# Changing a minibinder against a DUF3144 domain-containing protein

The target is a DUF3144 domain-containing protein from Rhodospirillales.

Target sequence: MTVGQRRTDDTAGVLPPQEGLANLRSELLLTLPRLLNRAMQGYSRFAAGCPPDDPKGFVAYQAGCRAALSHVQLLVKLAHWARANGLDEPPEFDADRLDGLIREAEDALRNETIDDQ

Starting binder: SSLEEYVRALRSIEDPQEVVDAGRDALAAMKRSGASREEIDEFQVEVLLPLLERIDDPEEFDRAALRVHEEARA

All structures and binding outcomes here are computed predictions, not laboratory measurements.

## 1. D41→H

What happens if D41→H puts a histidine in place of an aspartate in the binder's third helix? The variant scores far below the starting design, which remains the incumbent. Binder D41 lies near target E27, so removing its negative charge might be expected to ease a repulsion. Yet with histidine, the binder has no reliably predicted position on the target. The contacts do not explain the loss.

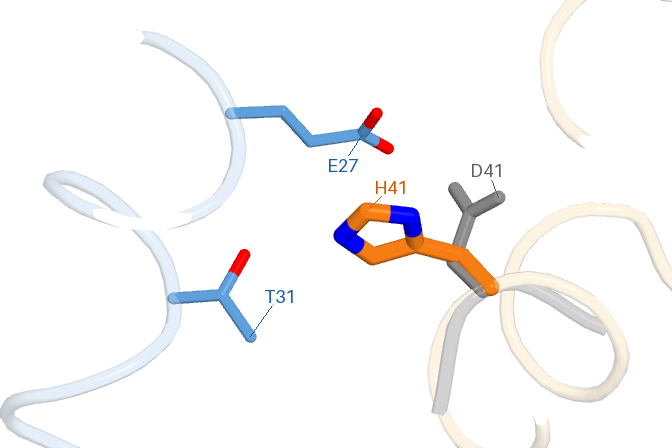
D41→H laid onto the earlier design's pose near target E27 and T31, with the old side chain gray, the new one orange and target residues blue. Only one of the repeated predictions is pictured each time, with dashes for its possible hydrogen bonds; the description keeps to bonds found in a majority of the models.

## 2. L10→V

How does L10→V, an exchange of hydrophobic residues in helix 1, fare? It scores far below the incumbent and is dropped. Binder L10 makes no lasting contact with the target, but the modelled complex becomes uncertain with valine. Valine is shorter and less suited to a helix than leucine, so the change may disturb the binder's own fold.

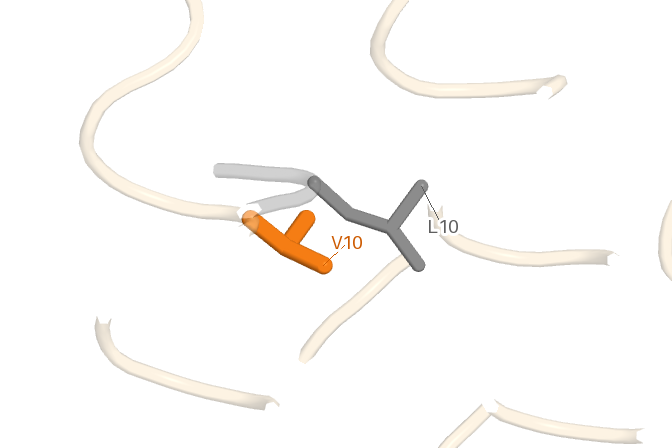
L10→V in the binder, with no target residue near enough to be drawn.

## 3. F61→Y

What does one added hydroxyl do, through F61→Y in helix 4? This design scores far below the incumbent. Binder F61 rests against target W81, one aromatic side chain on another, whereas the tyrosine variant cannot be placed with confidence. A polar group may be costly in that hydrophobic contact if it finds no hydrogen-bond partner. Phenylalanine stays.

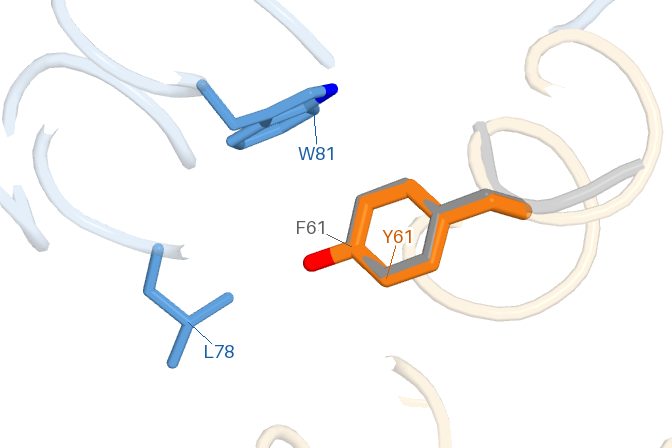
F61→Y overlaid on the earlier pose, with target L78 and W81.

## 4. V45→S

Where does V45→S, in helix 3, leave the design? Scoring far below the incumbent, so valine is kept. Binder V45 nestles against target L28 and L35, and with serine no dependable binding arrangement emerges. A small polar side chain probably covers those leucines poorly and gives up water around its hydroxyl for little return.

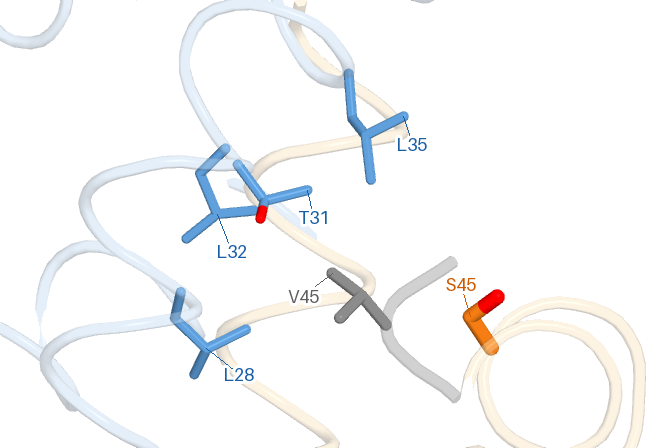
V45→S on the earlier pose, with target L28, T31, L32 and L35.

## 5. D62→S

And if D62→S replaces an acid in helix 4 with serine? The result scores far below the incumbent and is set aside. Binder D62 lies against target L21 and hydrogen-bonds to target W81, while the variant's placement is uncertain. Serine can form hydrogen bonds too, but it may be too short to reach the tryptophan.

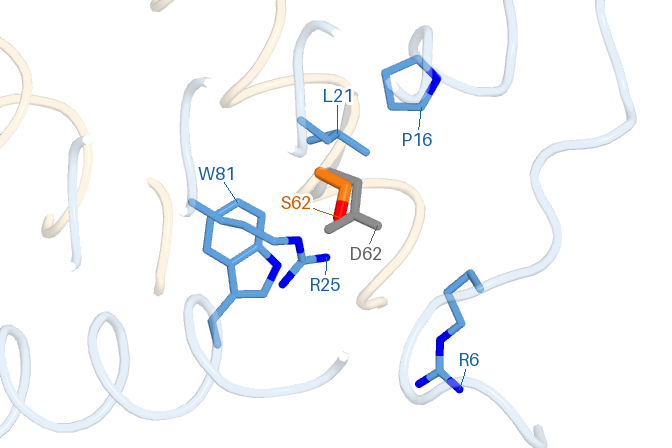
D62→S superimposed on the earlier pose, with target residues including L21, R25 and W81.

## 6. A65→E

What comes of A65→E, which puts a longer, charged side chain into helix 4? It scores far below the incumbent, and alanine remains. Binder A65 only grazes target L24, and the glutamate variant yields no trustworthy complex. A light contact need not mean spare room: glutamate probably crowds the leucine or holds a charge against its nonpolar surface.

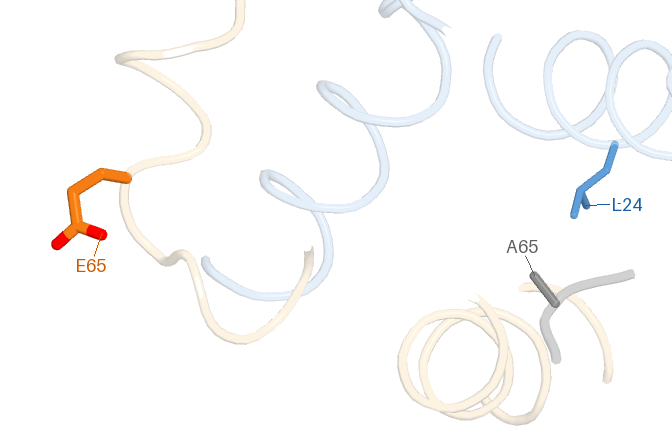
A65→E on the earlier pose, beside target L24.

## 7. H69→R

How does the design respond to H69→R, one turn farther along helix 4? With arginine it scores far below the incumbent, which stands. Binder H69 hydrogen-bonds to target N23 while leaning on target L24. The variant has no well-defined position on the target. Arginine has hydrogen-bond donors to offer, but its long, charged chain may not reproduce the fit of a compact ring.

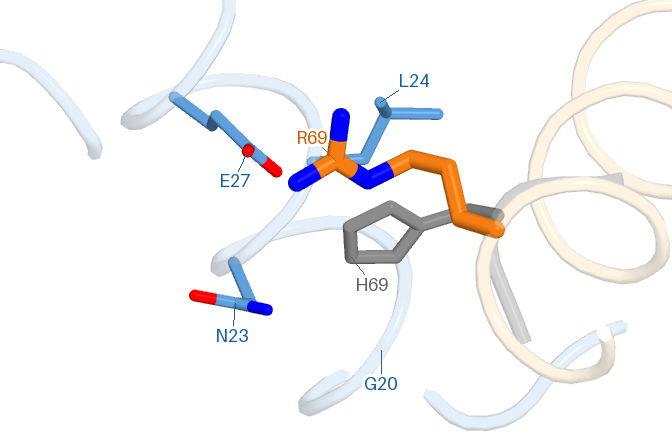
H69→R overlaid on the earlier pose, with target G20, N23, L24 and E27.

## 8. H69→I

What about a hydrophobic residue at the same position, H69→I? This too scores far below the incumbent, so the starting design carries on. Isoleucine could in principle cover target L24, but its side chain cannot hydrogen-bond to target N23, and no convincing complex is predicted. Hydrophobic bulk alone seems a poor substitute for histidine.

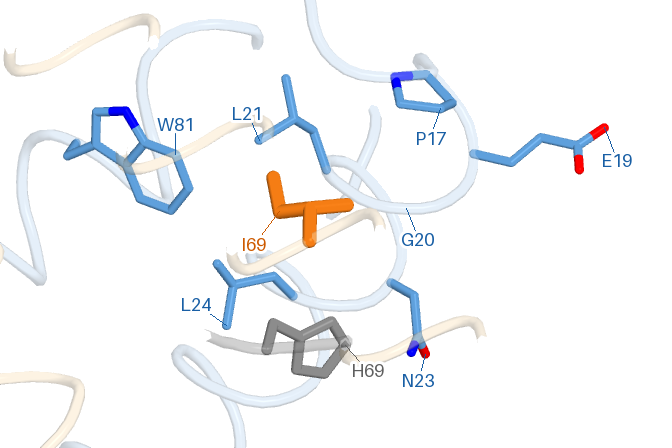
H69→I on the earlier pose, with target residues including G20, N23 and L24.

## 9. E60→R

What follows from E60→R, a charge reversal near the start of helix 4? The variant scores above the incumbent and takes its place. Neither glutamate nor arginine at this position holds a contact with the target, and elsewhere binder E53 loses its packing against target K77, so the contacts do not account for the gain. One possibility is that arginine relieves repulsion within the binder, where D56, D57 and E59 make this stretch strongly acidic.

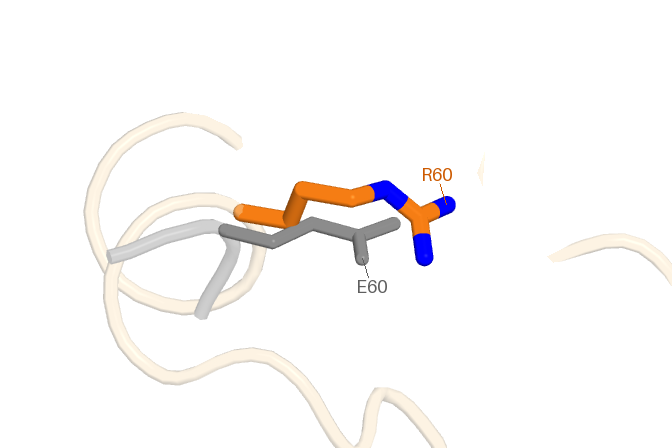
E60→R in the binder, with no target residue within drawing range.

## 10. E53→Q

With R60 in place, what does E53→Q do by turning an acid in helix 3 into an amide? It scores above the incumbent, and Q53 is carried forward with R60. Binder E53 was lying against target L74 and L78, with a hydrogen bond to the backbone of L78. Glutamine gives up that bond, keeps the leucine contacts and restores packing against target K77. A neutral side chain of similar size may sit more comfortably beside the leucines. Meanwhile binder R73 leaves target L15 and forms a salt bridge with target E27, which could also contribute.

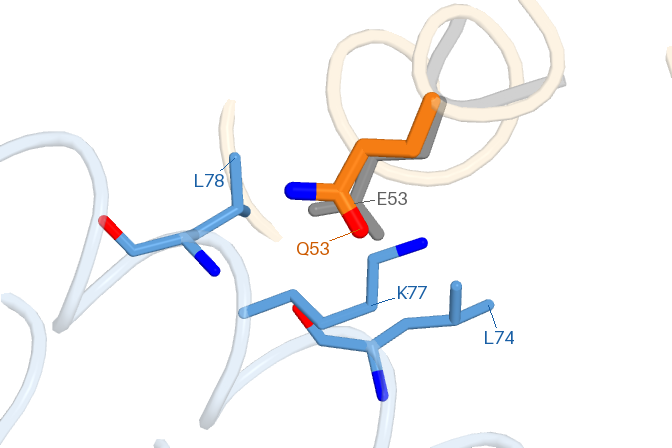
E53→Q with target L74, K77 and L78.

## 11. H69→S

How does a small polar residue do in helix 4, as H69→S? The change scores far below the incumbent and is not kept. Histidine's hydrogen bond to target N23 and contact with target L24 give way to an unresolved binding arrangement. Serine probably lacks both the reach and the surface of the ring, which suggests that polarity alone is not enough either.

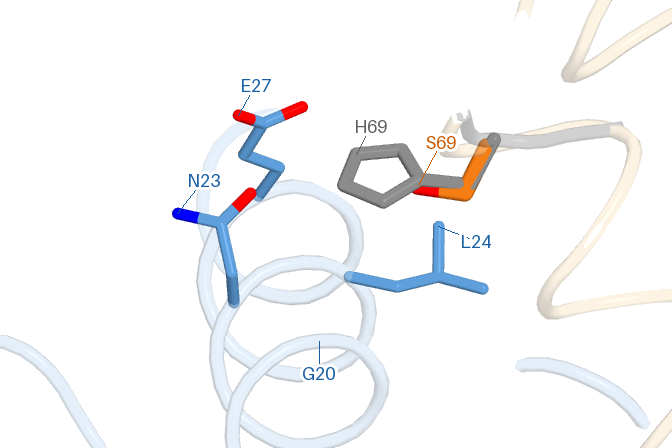
H69→S superimposed on the earlier pose, with target G20, N23, L24 and E27.

## 12. S33→A

What is the effect of S33→A, which removes a hydroxyl from helix 2? The two designs score about level, and the incumbent keeps its serine. Neither residue engages the target in a sustained way. Alanine generally favors helices, but any such benefit makes no clear difference here.

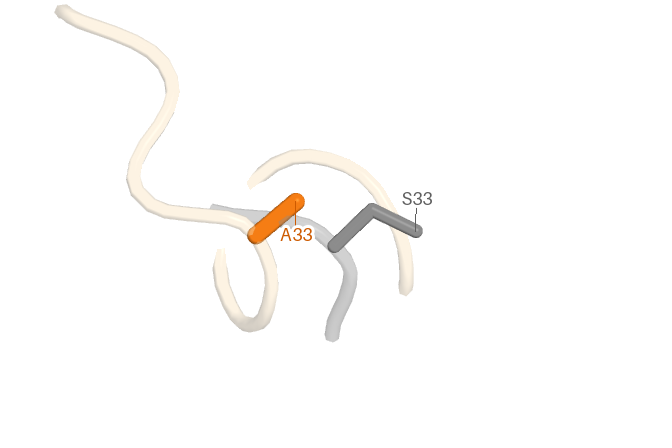
S33→A in the binder, with no target residue close enough to appear.

## 13. E42→D

What if E42→D keeps a negative charge in helix 3 but shortens its side chain by one carbon? Aspartate scores far below the incumbent, so glutamate stays. Binder E42 forms salt bridges with target R34 and R38 and also lies against target L35. The variant finds no reliable fit. Length appears to matter as well as charge, with glutamate's extra methylene plausibly covering the leucine and carrying the carboxylate out to the arginines.

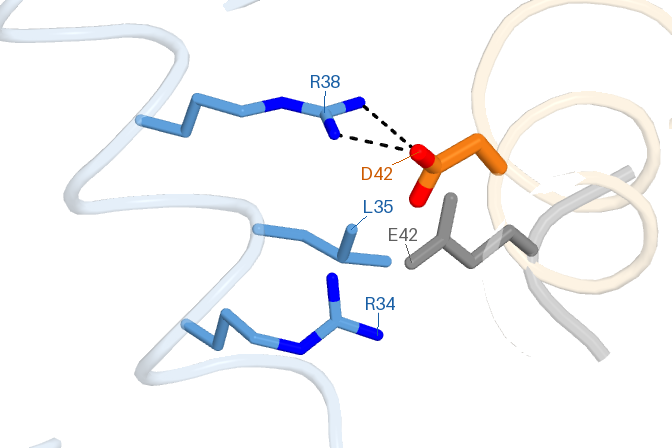
E42→D with target R34, L35 and R38.

## 14. L66→A

How does L66→A, which trims a helix 4 side chain to a methyl group, turn out? It scores far below the incumbent and is discarded. Binder L66 covers target P17 and G20, and without it the predicted complex is doubtful. Because glycine has no side chain, the binder probably has to supply the bulk at this spot, and alanine brings too little.

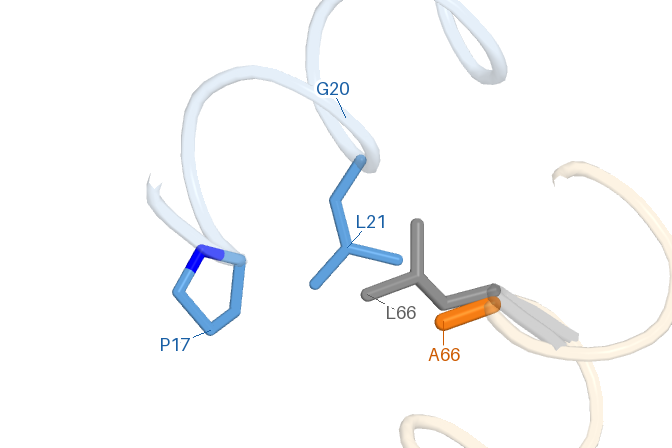
L66→A on the earlier pose, with target P17, G20 and L21.

## 15. H69→V

What does a short, branched side chain bring to helix 4, through H69→V? A design that scores far below the incumbent, which retains histidine. Valine offers no side-chain hydrogen bond to target N23, and the binder's position is too uncertain to tell whether it meets target L24. Taken with arginine, isoleucine and serine, this suggests that the site depends on histidine's combination of ring shape and hydrogen bonding.

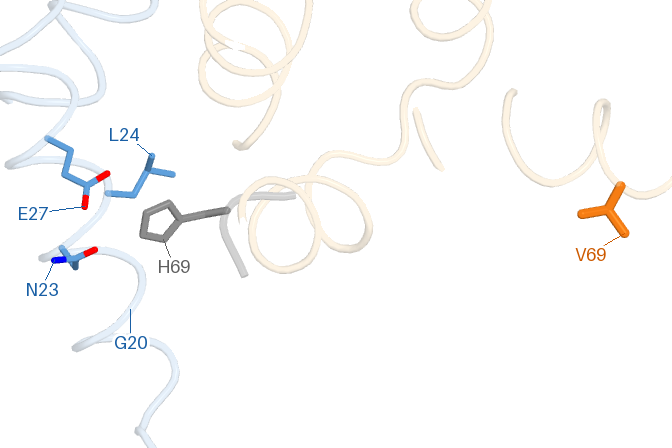
H69→V overlaid on the earlier pose, with target G20, N23, L24 and E27.

## 16. P50→V

What happens when P50→V replaces the proline within helix 3? The variant scores above the incumbent and succeeds it. Binder P50 was resting on target L74 and L78, yet V50 makes no persistent contact with the target. Instead, binder L48 gains contacts with target L24, L28 and L78. In exchange, binder V45 leaves target L28, and binder E46 loses both its packing against target L35 and its salt bridge with target R38.

Proline lacks a backbone NH and tends to bend a helix. Replacing it probably reshapes helix 3 and changes which side chains face the target, so the benefit may come through the backbone.

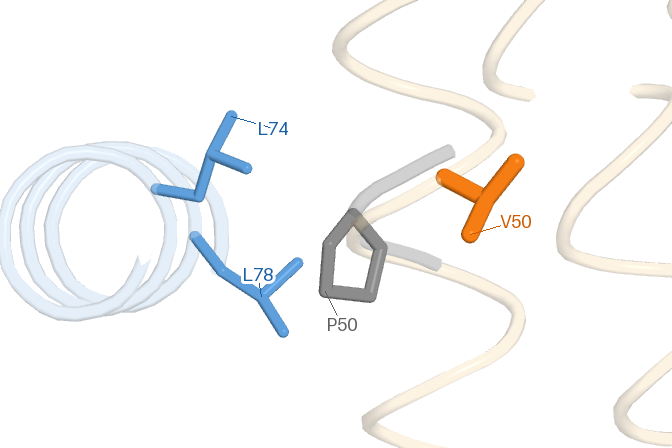
P50→V with target L74 and L78.

## The resulting design and what the target wants

The best design overall carries P50→V/E53→Q/E60→R and scores far above the start, with a confidently predicted interface.

Final binder: SSLEEYVRALRSIEDPQEVVDAGRDALAAMKRSGASREEIDEFQVEVLLVLLQRIDDPERFDRAALRVHEEARA

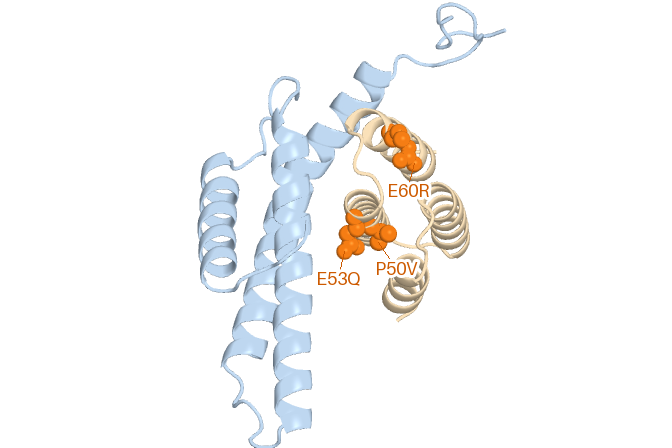
The whole final complex, with the target pale blue, the binder pale orange and the side chains changed by P50→V/E53→Q/E60→R as orange spheres.

The predictions favor a binder that covers the target's leucine-rich helices with a hydrophobic face on helix 3. Binder V45 meets target L32 and L35, binder L48 meets target L24, L28 and L78, and binder L49 and L52 together cover target L74, L75, K77 and L78. Valine is preferred to proline at binder position 50, apparently for its effect on this face, and glutamine to glutamate at position 53, beside target L74.

Polar contacts border that surface. Binder position 42 favors the full length of glutamate, paired with target R34 and R38. In the final model, binder E38 also pairs with target R34, binder R37 and R73 pair with target E27, and binder E46 hydrogen-bonds to target H71, though no trial changes those residues.

On helix 4, the predictions favor closely matched side chains: phenylalanine at 61 for target W81, aspartate at 62 for target L21 and W81, a small alanine at 65 beside target L24, leucine at 66 for target P17 and G20, and histidine at 69 for target N23 and L24. Arginine is preferred to glutamate at 60, despite making no steady contact.

The predictions argue against shortening binder E42, D62 or L66, adding polarity at V45, F61 or A65, and replacing H69. They also disfavor D41→H and L10→V, so neither an apparent charge repulsion nor a lack of target contact is enough to mark a position as safe to change.